# Minibinder variants against a ribonuclease P protein

The target was the ribonuclease P protein component from a Flavobacteriaceae bacterium.

Target sequence: MTHGLPKDERLKGRHWFGVLFQQGQSIKRFPLKLVHTPVTDTPHNLFGVSVPKRNVPKAVNRNRIKRQIREAYRLNKSLAGTQEFGALFFIYQGRESLPYARIEQAVKDLLMRYAQTKKVVDEA

Starting binder, 90 residues: GYDKFIEEVGKVAKTDKKFRKNLLQALRDFLETGSEEDEMDVYVAILEGALEYPDLRKALVEERDDVFENIKEVFAHEFKKLEEIDKELQ

Modelled complex:
Amino acid sequence: MTHGLPKDERLKGRHWFGVLFQQGQSIKRFPLKLVHTPVTDTPHNLFGVSVPKRNVPKAVNRNRIKRQIREAYRLNKSLAGTQEFGALFFIYQGRESLPYARIEQAVKDLLMRYAQTKKVVDEA
Amino acid sequence: GYDKFIEEVGKVAKTDKKFRKNLLQALRDFLETGSEEDEMDVYVAILEGALEYPDLRKALVEERDDVFENIKEVFAHEFKKLEEIDKELQ
């Protein structure tokens, strides 16, 4: 379920992989990897998430983890900054479900580190 | 065309067992079900390879439009090639 995060803020369809392939960079904080790339045509960041079947075989667990990551992002998305927006794609690296607090801490850390990469570019 | 992308995936698959097994399984799942979730797993496996292997990434970027316009044919070719490589490298 994607309730709570507006549809226009979600990465949809396969075309966004083309953008990520071309310009994507990644940062990691277990259990998450964040792949990010600049976007110029939106007034906000775009969010996507994957919980790969190879890591988490059961669909009920994948859907639960997806919901945890989306909720953590929704509540903390301002940490990514309010200018110079990006496509932000989270990939779950864990093999099992983890407590929400662990998911949220990783999302917060990745968003803050993402924002810092943009500040270095701006000062140059 | 998309021949450079197919070639570079094959090169990586011959030397990186984890990449080969992950992509092959994602392709098998998608070709069996056709589901959007399984398609996403294929893209994620490719993305992770592209982030690690510059020649693969270059081929994907150069052939992006042809790959995505012919995505079903690309996935079928990749599956067949990877299955052969996996059998040979047991």
């Amino acid at each position: 379920m994607t309730h709570g995060l507006p549809k226009d803020e979600r990465l949809k369809g396969r075309h966004w992989f083309g953008v990520l392939f071309q310009q994507g960079q990644s940062i990691k904080r277990f259990p998450l990897k964040l792949v990010h790339t600049p976007v110029t045509d939106t007034p906000h960041n775009l969010f996507g998430v994957s919980v790969p079947k190879r890591n988490v075989p059961k669909a009920v667990n994948r859907n639960r983890i997806k919901r945890q990551i989306r909720e953590a992002y929704r509540l903390n998305k301002s940490l990514a900054g309010t200018q110079e927006f990006g496509a932000l794609f989270f990939i779950y690296q864990g093999r099992e479900s983890l407590p929400y607090a662990r998911i949220e801490q990783a999302v917060k850390d990745l968003l803050m580190r993402y924002a810092q990469t943009k500040k270095v570019v701006d000062e140059a | 065309g998309y021949d450079k992308f197919i070639e570079e995936v094959g090169k990586v698959a011959k030397t990186d067992k984890k990449f080969r097994k992950n992509l092959l399984q994602a392709l098998r799942d998608f070709l069996e079900t056709g589901s959007e979730e399984d398609e996403m797993d294929v893209y994620v496996a490719i993305l992770e390879g592209a982030l690690e292997y510059p020649d693969l990434r270059k081929a994907l970027v150069e052939e992006r439009d042809d790959v995505f316009e012919n995505i079903k044919e690309v996935f079928a070719h990749e599956f067949k090639k990877l299955e052969e490589i996996d059998k040979e490298l047991q």

Every structure and binding outcome described here was predicted by computation, and none was measured.

## E37→L and L60→W

In the starting design, the initial incumbent, E37 in binder helix 3 formed salt bridges with target R62 and K66, while L60 in helix 4 lay against target F21. The paired changes were predicted to diminish binding sharply. L37 only grazed K66, W60 touched target G18 and F21, and binder F68 lost F21. Lost polar pairing or crowding by tryptophan could have been responsible. Neither change was kept.

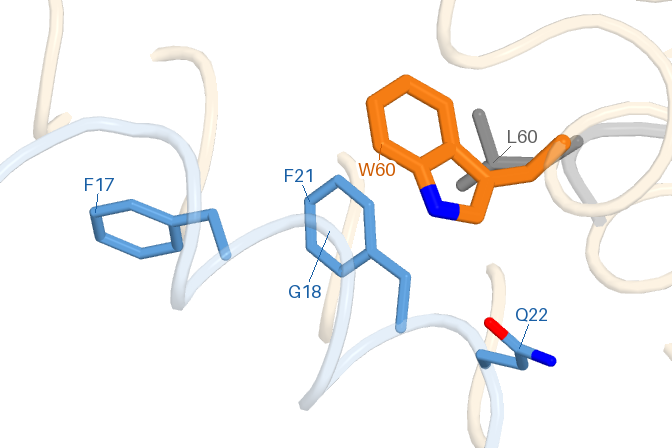
L60→W near target F17, G18, F21 and Q22, with the old side chain in gray, the new in orange and target residues in blue. These views use one predicted model apiece and draw its polar contacts as dashes; the discussion ignores those that don't recur across predictions.

## E37→W and R64→L

This variant replaced E37, the partner of target R62 and K66, and R64 in helix 4, which hydrogen-bonded to target Q22 and the G18 backbone. It was expected to be a much weaker binder and was dropped. It could not be placed reliably on the target. Both changes put hydrophobic groups at polar contacts, but their separate effects were unknown.

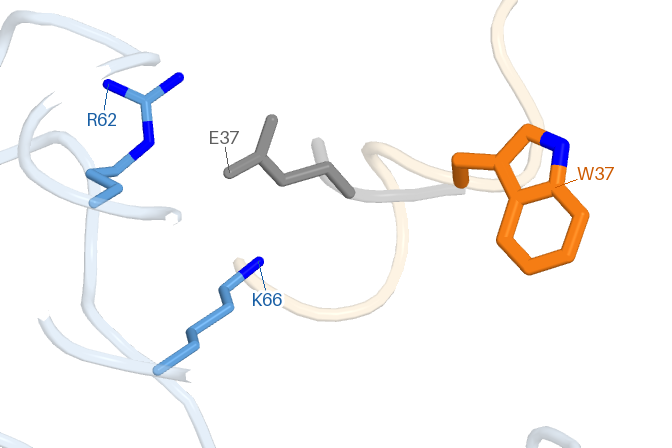
E37→W beside target R62 and K66, with the variant laid onto the earlier design's pose.

## E84→K

Binder E84, late in helix 4, had no persistent contact with the target. Reversing its charge was predicted to be neutral. K84 found no partner either, so the position probably lay too far from the interface to matter. The incumbent stood.

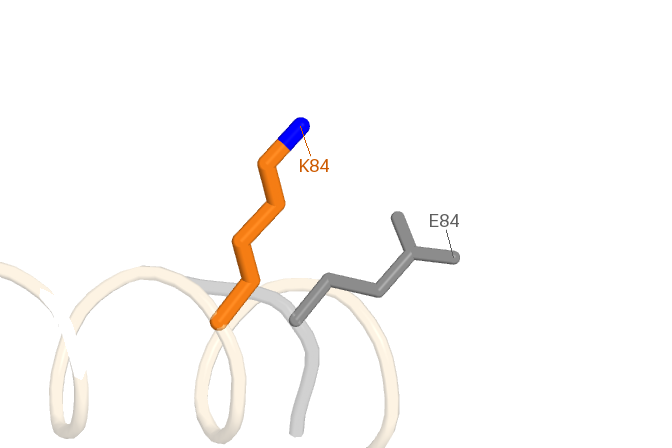
E84→K, with no target residue near enough to be drawn.

## D41→E

D41 in binder helix 3 rested against P52 in a target loop and hydrogen-bonded to the K53 backbone. Predicted affinity decreased with glutamate. E41 kept those interactions and added packing against K53, so the contacts did not explain the loss. Perhaps the longer, more flexible side chain was costlier to hold in place. D41 stayed.

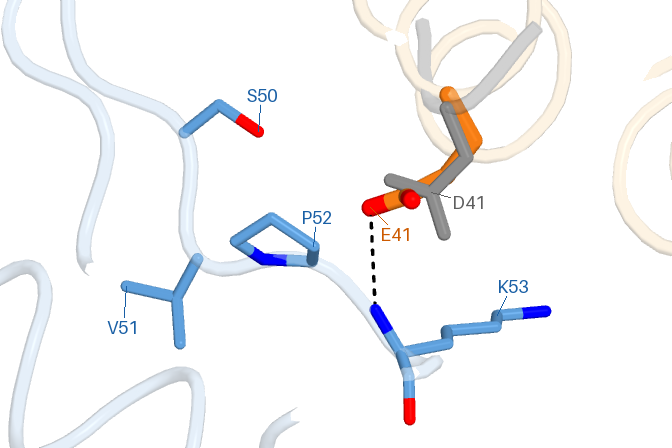
D41→E alongside target S50, V51, P52 and K53.

## N22→Y

N22 in binder helix 2 touched R54 in the same target loop. With tyrosine there, predicted affinity was essentially unchanged. Y22 also lay against R54, suggesting that the site had room for a ring but gained little from it. The change was not adopted.

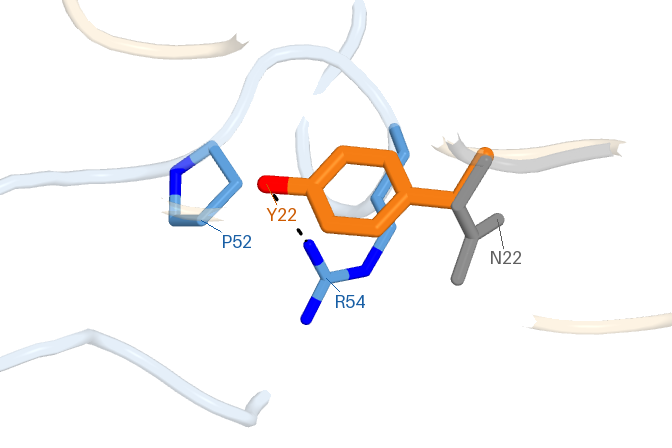
N22→Y near target P52 and R54.

## E37→Q

Here binder E37, salt-bridged to target R62 and K66, became its uncharged amide counterpart. The variant was expected to bind about as well as the incumbent, which remained in place. Q37 hydrogen-bonded to target K66 and the V51 backbone and leaned on R62. These polar contacts apparently compensated for the salt bridges, an option the leucine and tryptophan side chains had lacked.

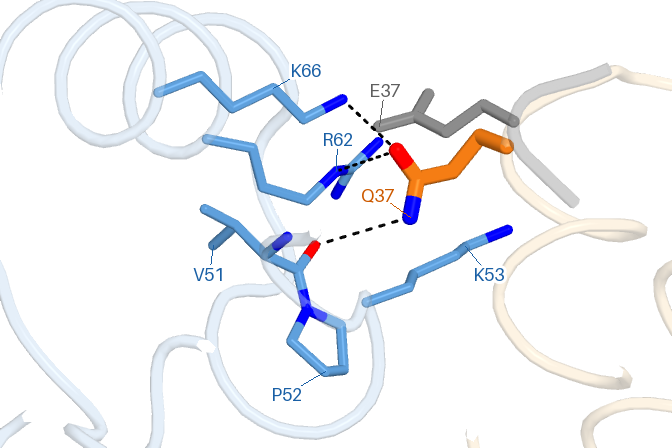
E37→Q among target V51, P52, K53, R62 and K66.

## L47→G

L47 in binder helix 3 sat against L20 and F21 of a target helix and V35 of a target strand. Removing its side chain was predicted to weaken binding severely. G47 hardly reached F21, and other contacts went too: binder V44 lost target F17, while binder R57 and F68 lost interactions with F21. Glycine probably left a hydrophobic cavity and may have loosened the helix. Leucine was retained.

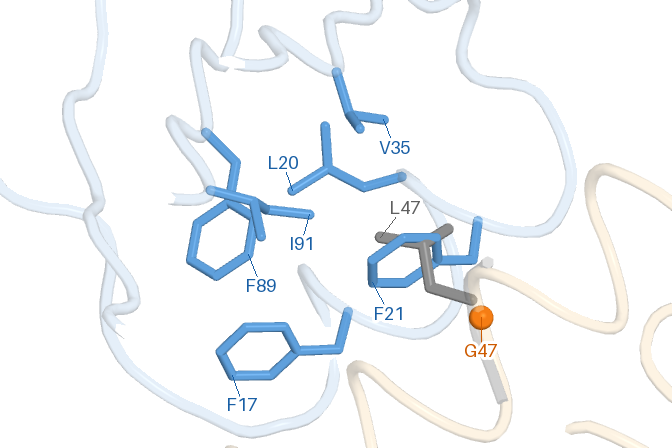
L47→G facing target F17, L20, F21, V35, F89 and I91.

## V44→Y

Binder V44, a helical turn before L47, nestled among target F17, F89 and I91. Tyrosine was predicted to be strongly deleterious and was rejected. No dependable bound arrangement emerged. A recess suited to valine was probably too shallow for a large ring carrying a hydroxyl group.

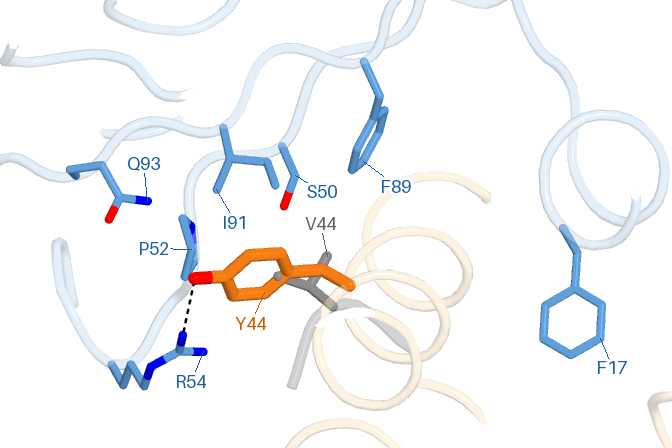
V44→Y with target F17, P52, R54, F89 and I91.

## L47→R and E48→V

Binder L47 contacted target L20, F21 and V35, and its neighbor E48 formed salt bridges with target K33 and R54. Predicted affinity fell steeply when both were replaced, and the incumbent held. The variant's position on the target was uncertain. Placing a charge on a hydrophobic patch and removing an acid beside basic residues were both plausible causes.

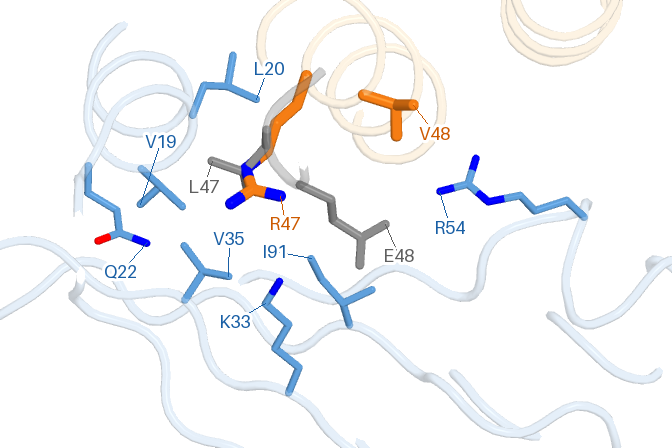
L47→R and E48→V near target L20, K33, V35, R54 and I91.

## L47→F and L51→Y

Aromatic residues replaced two leucines of binder helix 3: L47, against target L20, F21 and V35, and L51, against V35. Together they were predicted to diminish binding greatly. F47 retained only F21, and Y51 merely brushed target S26. Binder V44, I46 and R57 also lost contacts, and binder K18 came near the like-charged target R95. The rings may have pushed the helix out of its seat. Both leucines stayed.

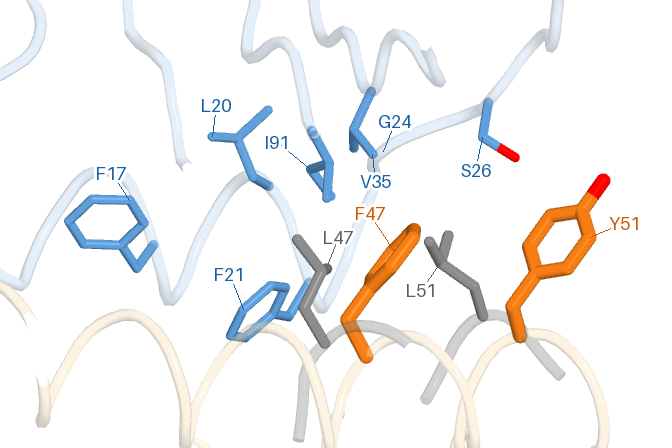
L47→F and L51→Y near target L20, F21, S26, V35 and I91.

## L60→G

L60 in binder helix 4 was one of several residues surrounding target F21. Trimming it to glycine was predicted to leave binding about the same. G60 scarcely touched F21, but binder F5, A50 and R57 now packed against that ring. Meanwhile, binder V44 lost target F17, L47 lost F21, and R57 lost its bond to the target Q22 backbone. The gains and losses seemed to cancel, and the incumbent was kept.

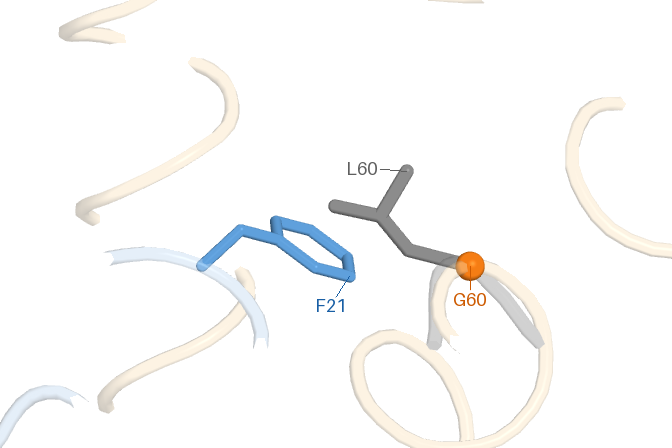
L60→G beside target F21.

## E48→W

This change removed the acid in binder helix 3 that paired with target K33 and R54. The result was expected to be a far weaker binder and was set aside. W48 made only glancing contact with K33, and binder V44 lost target F17. The bulky ring could not replace the salt bridges and probably disturbed nearby packing.

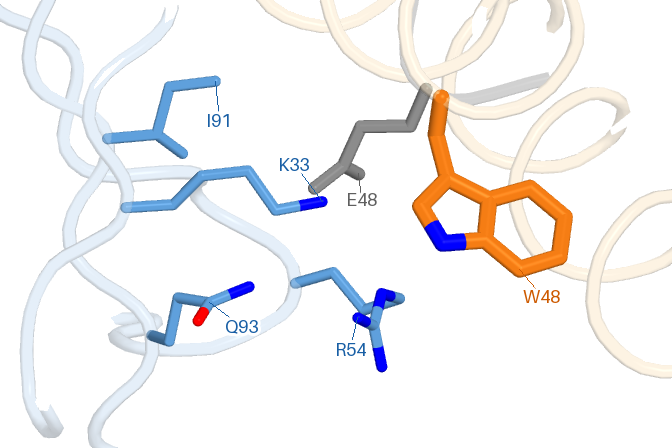
E48→W among target K33, R54, I91 and Q93.

## N22→D and M40→E

Acids replaced binder N22, which touched target R54, and M40 in helix 3, which touched target F17. The combination was predicted to boost binding. D22 added a salt bridge with R54, and E40 still lay against F17. Elsewhere, binder Y43 gained target F21, while binder E37 lost its bridge to target K66. Extra negative charge plausibly suited this basic target, although neither change was tested alone. This variant became the incumbent.

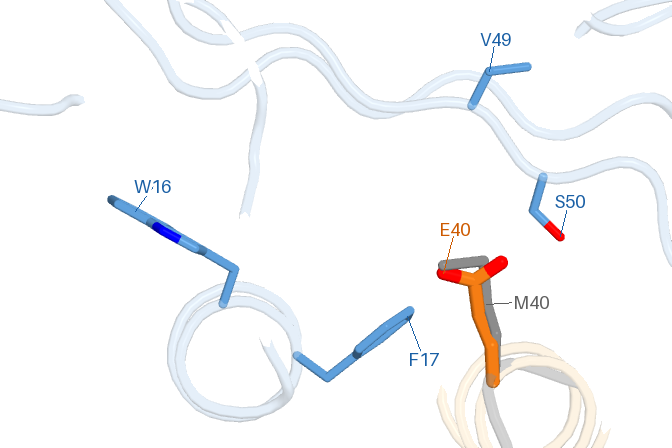
M40→E near target W16, F17, V49 and S50.

## L47→Y

On the new incumbent, tyrosine replaced binder L47 at its site against target L20, F21 and V35. A large decrease in predicted affinity followed, and leucine was kept. The complex could not be modelled with confidence. Taken with the glycine result, this suggested that the site needed filling, but with something more compact and less polar than tyrosine.

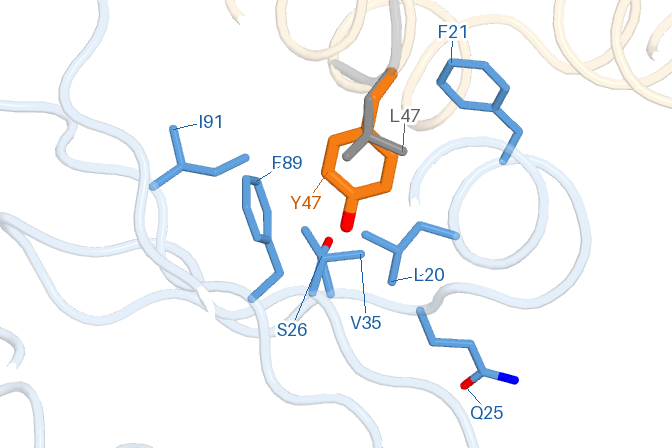
L47→Y near target L20, F21, V35, F89 and I91, with the variant laid onto the earlier design's pose.

## D22→P and A45→S

Binder D22 was salt-bridged to target R54, which A45 in binder helix 3 only skimmed. Changing both was predicted to weaken binding. P22 touched R54 without the charge pairing, S45 remained marginal, and a new bridge appeared between binder D29 and target K53. The missing acid or proline's strain on helix 2 could have explained the decline, though serine might have contributed. The incumbent was unchanged.

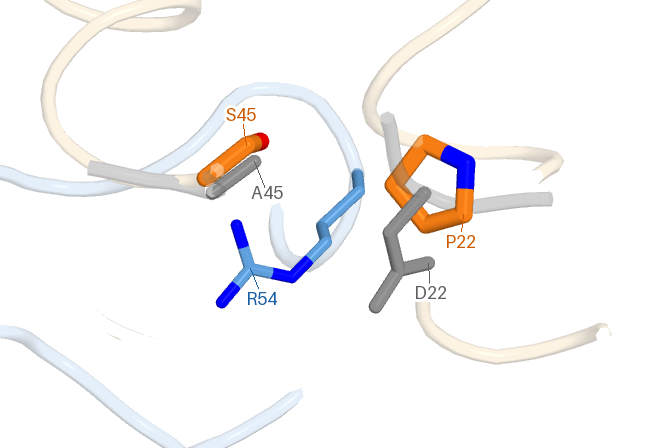
D22→P and A45→S around target R54.

## R64→Q

R64 in binder helix 4 lay over target G18, hydrogen-bonding to its backbone and to target Q22. Predicted affinity increased with glutamine. Q64 fitted against G18 and Q22 without those hydrogen bonds, and binder R57 gained a bond to the target L20 backbone. Shedding a positive charge near a basic target may have helped, as may a closer fit of the shorter side chain. The change joined D22 and E40 in the new incumbent.

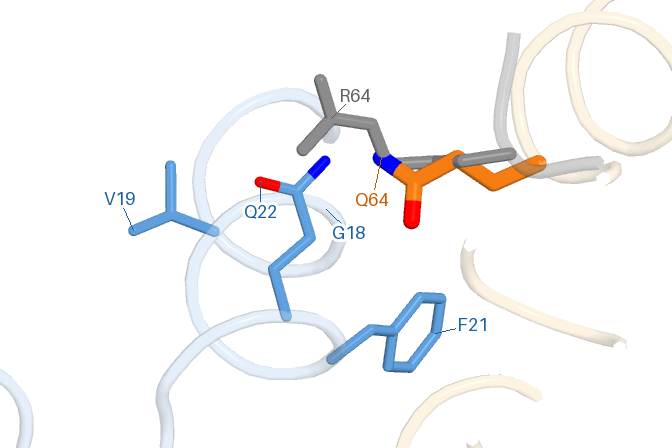
R64→Q beside target G18, V19, F21 and Q22.

## D38→W

D38 in binder helix 3 formed a salt bridge with K53 in the target loop. Tryptophan was predicted to be highly deleterious. W38 still lay against K53 but could not pair with its charge, and binder R57 lost its bond to the target L20 backbone. Simple contact seemed a poor substitute for the ion pair, so D38 remained.

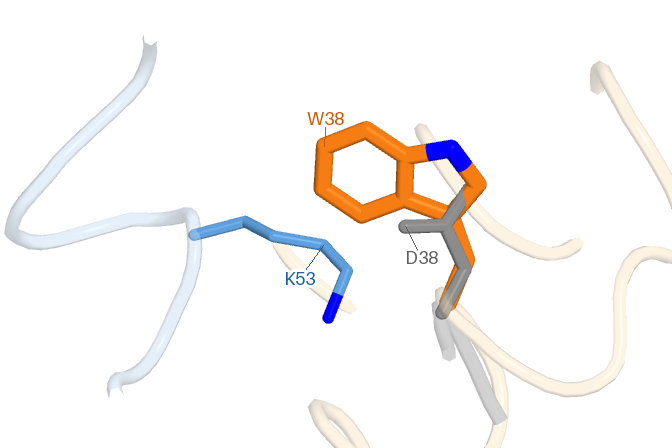
D38→W next to target K53.

## Y43→H

In the incumbent, Y43 of binder helix 3 hydrogen-bonded to target R14 and spread across R14, F17 and F21. The histidine variant was expected to be a weaker binder and was not carried forward. H43 reached only F17, while binder R57 and F68 lost hydrogen bonds to target L20 and R14, respectively. The smaller ring probably could not span this face of the target helix.

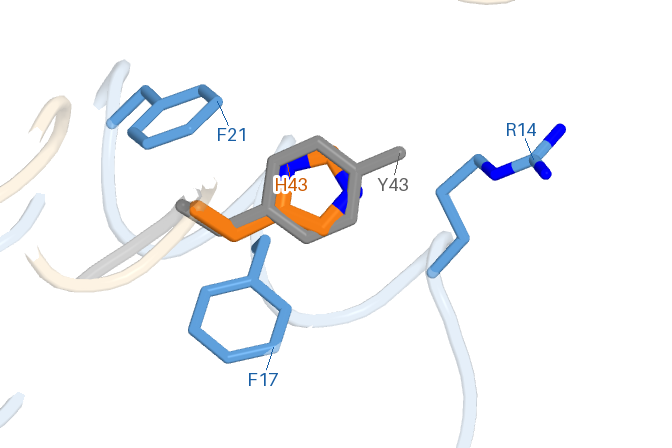
Y43→H with target R14, F17 and F21.

## D41→A and L60→S

Binder D41 held the target loop at P52 and the K53 backbone, and L60 touched target F21. Shrinking both was predicted to diminish binding substantially. A41 gave up those loop contacts and was only faintly in touch with target R54, whereas S60 still met F21. Binder Y43 lost F21, and R57 lost its bond to target L20. Since position 60 had tolerated glycine in the starting design, losing D41 was the likelier cause, though this was not isolated. The incumbent stood.

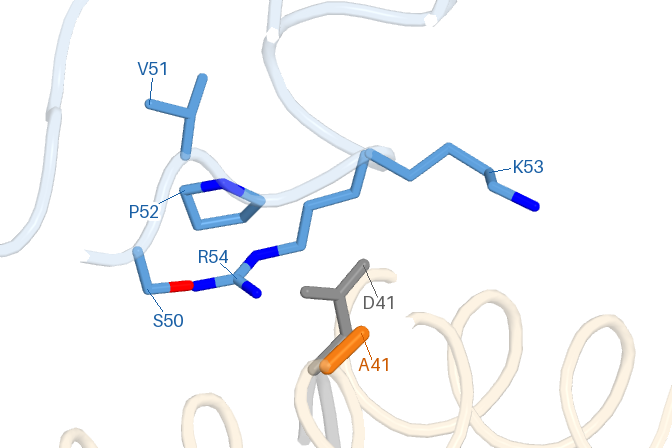
D41→A alongside target S50, V51, P52, K53 and R54.

## The resulting design and what the target favored

The best design carried N22→D, M40→E and R64→Q. It was expected to be a much stronger binder than the starting design, and its interface was modelled with confidence.

Final sequence: GYDKFIEEVGKVAKTDKKFRKDLLQALRDFLETGSEEDEEDVYVAILEGALEYPDLRKALVEEQDDVFENIKEVFAHEFKKLEEIDKELQ

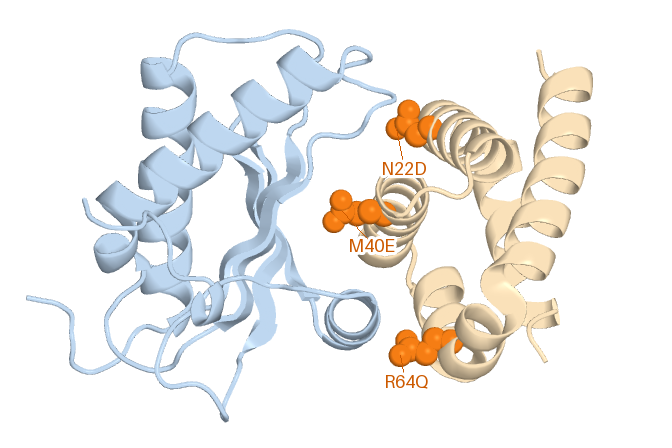
The final complex, with the target in pale blue, the binder in pale orange and the side chains that differ from the start as orange spheres.

The predictions favored a closely fitted hydrophobic center on binder helix 3. Compact aliphatic side chains suited it: V44 against target F17, F89 and I91, and L47 against target L20, F21 and V35, with L51 beside them. Binder Y43 supplied a long aromatic side chain reaching target R14, F17 and F21. From helix 4, F68 covered the same target helix and R57 bonded to the target backbone, though neither was varied.

Around this center, the predictions favored acids facing basic residues. Binder D22 paired with target R54, D38 with K53, E48 with K33 and the untested E39 with R14. Binder E40 arrived together with D22, so their benefit could not be divided. Aspartate was preferred to glutamate at binder position 41, against the target loop backbone, and glutamine to arginine at 64. Position 37 accepted glutamate or glutamine, 60 tolerated glycine, and the charge at 84 made little difference.

The changes to avoid, according to the predictions, were large rings at binder positions 44 or 47, an empty site at 47, histidine at 43, and tryptophan in place of the acids at 38 or 48.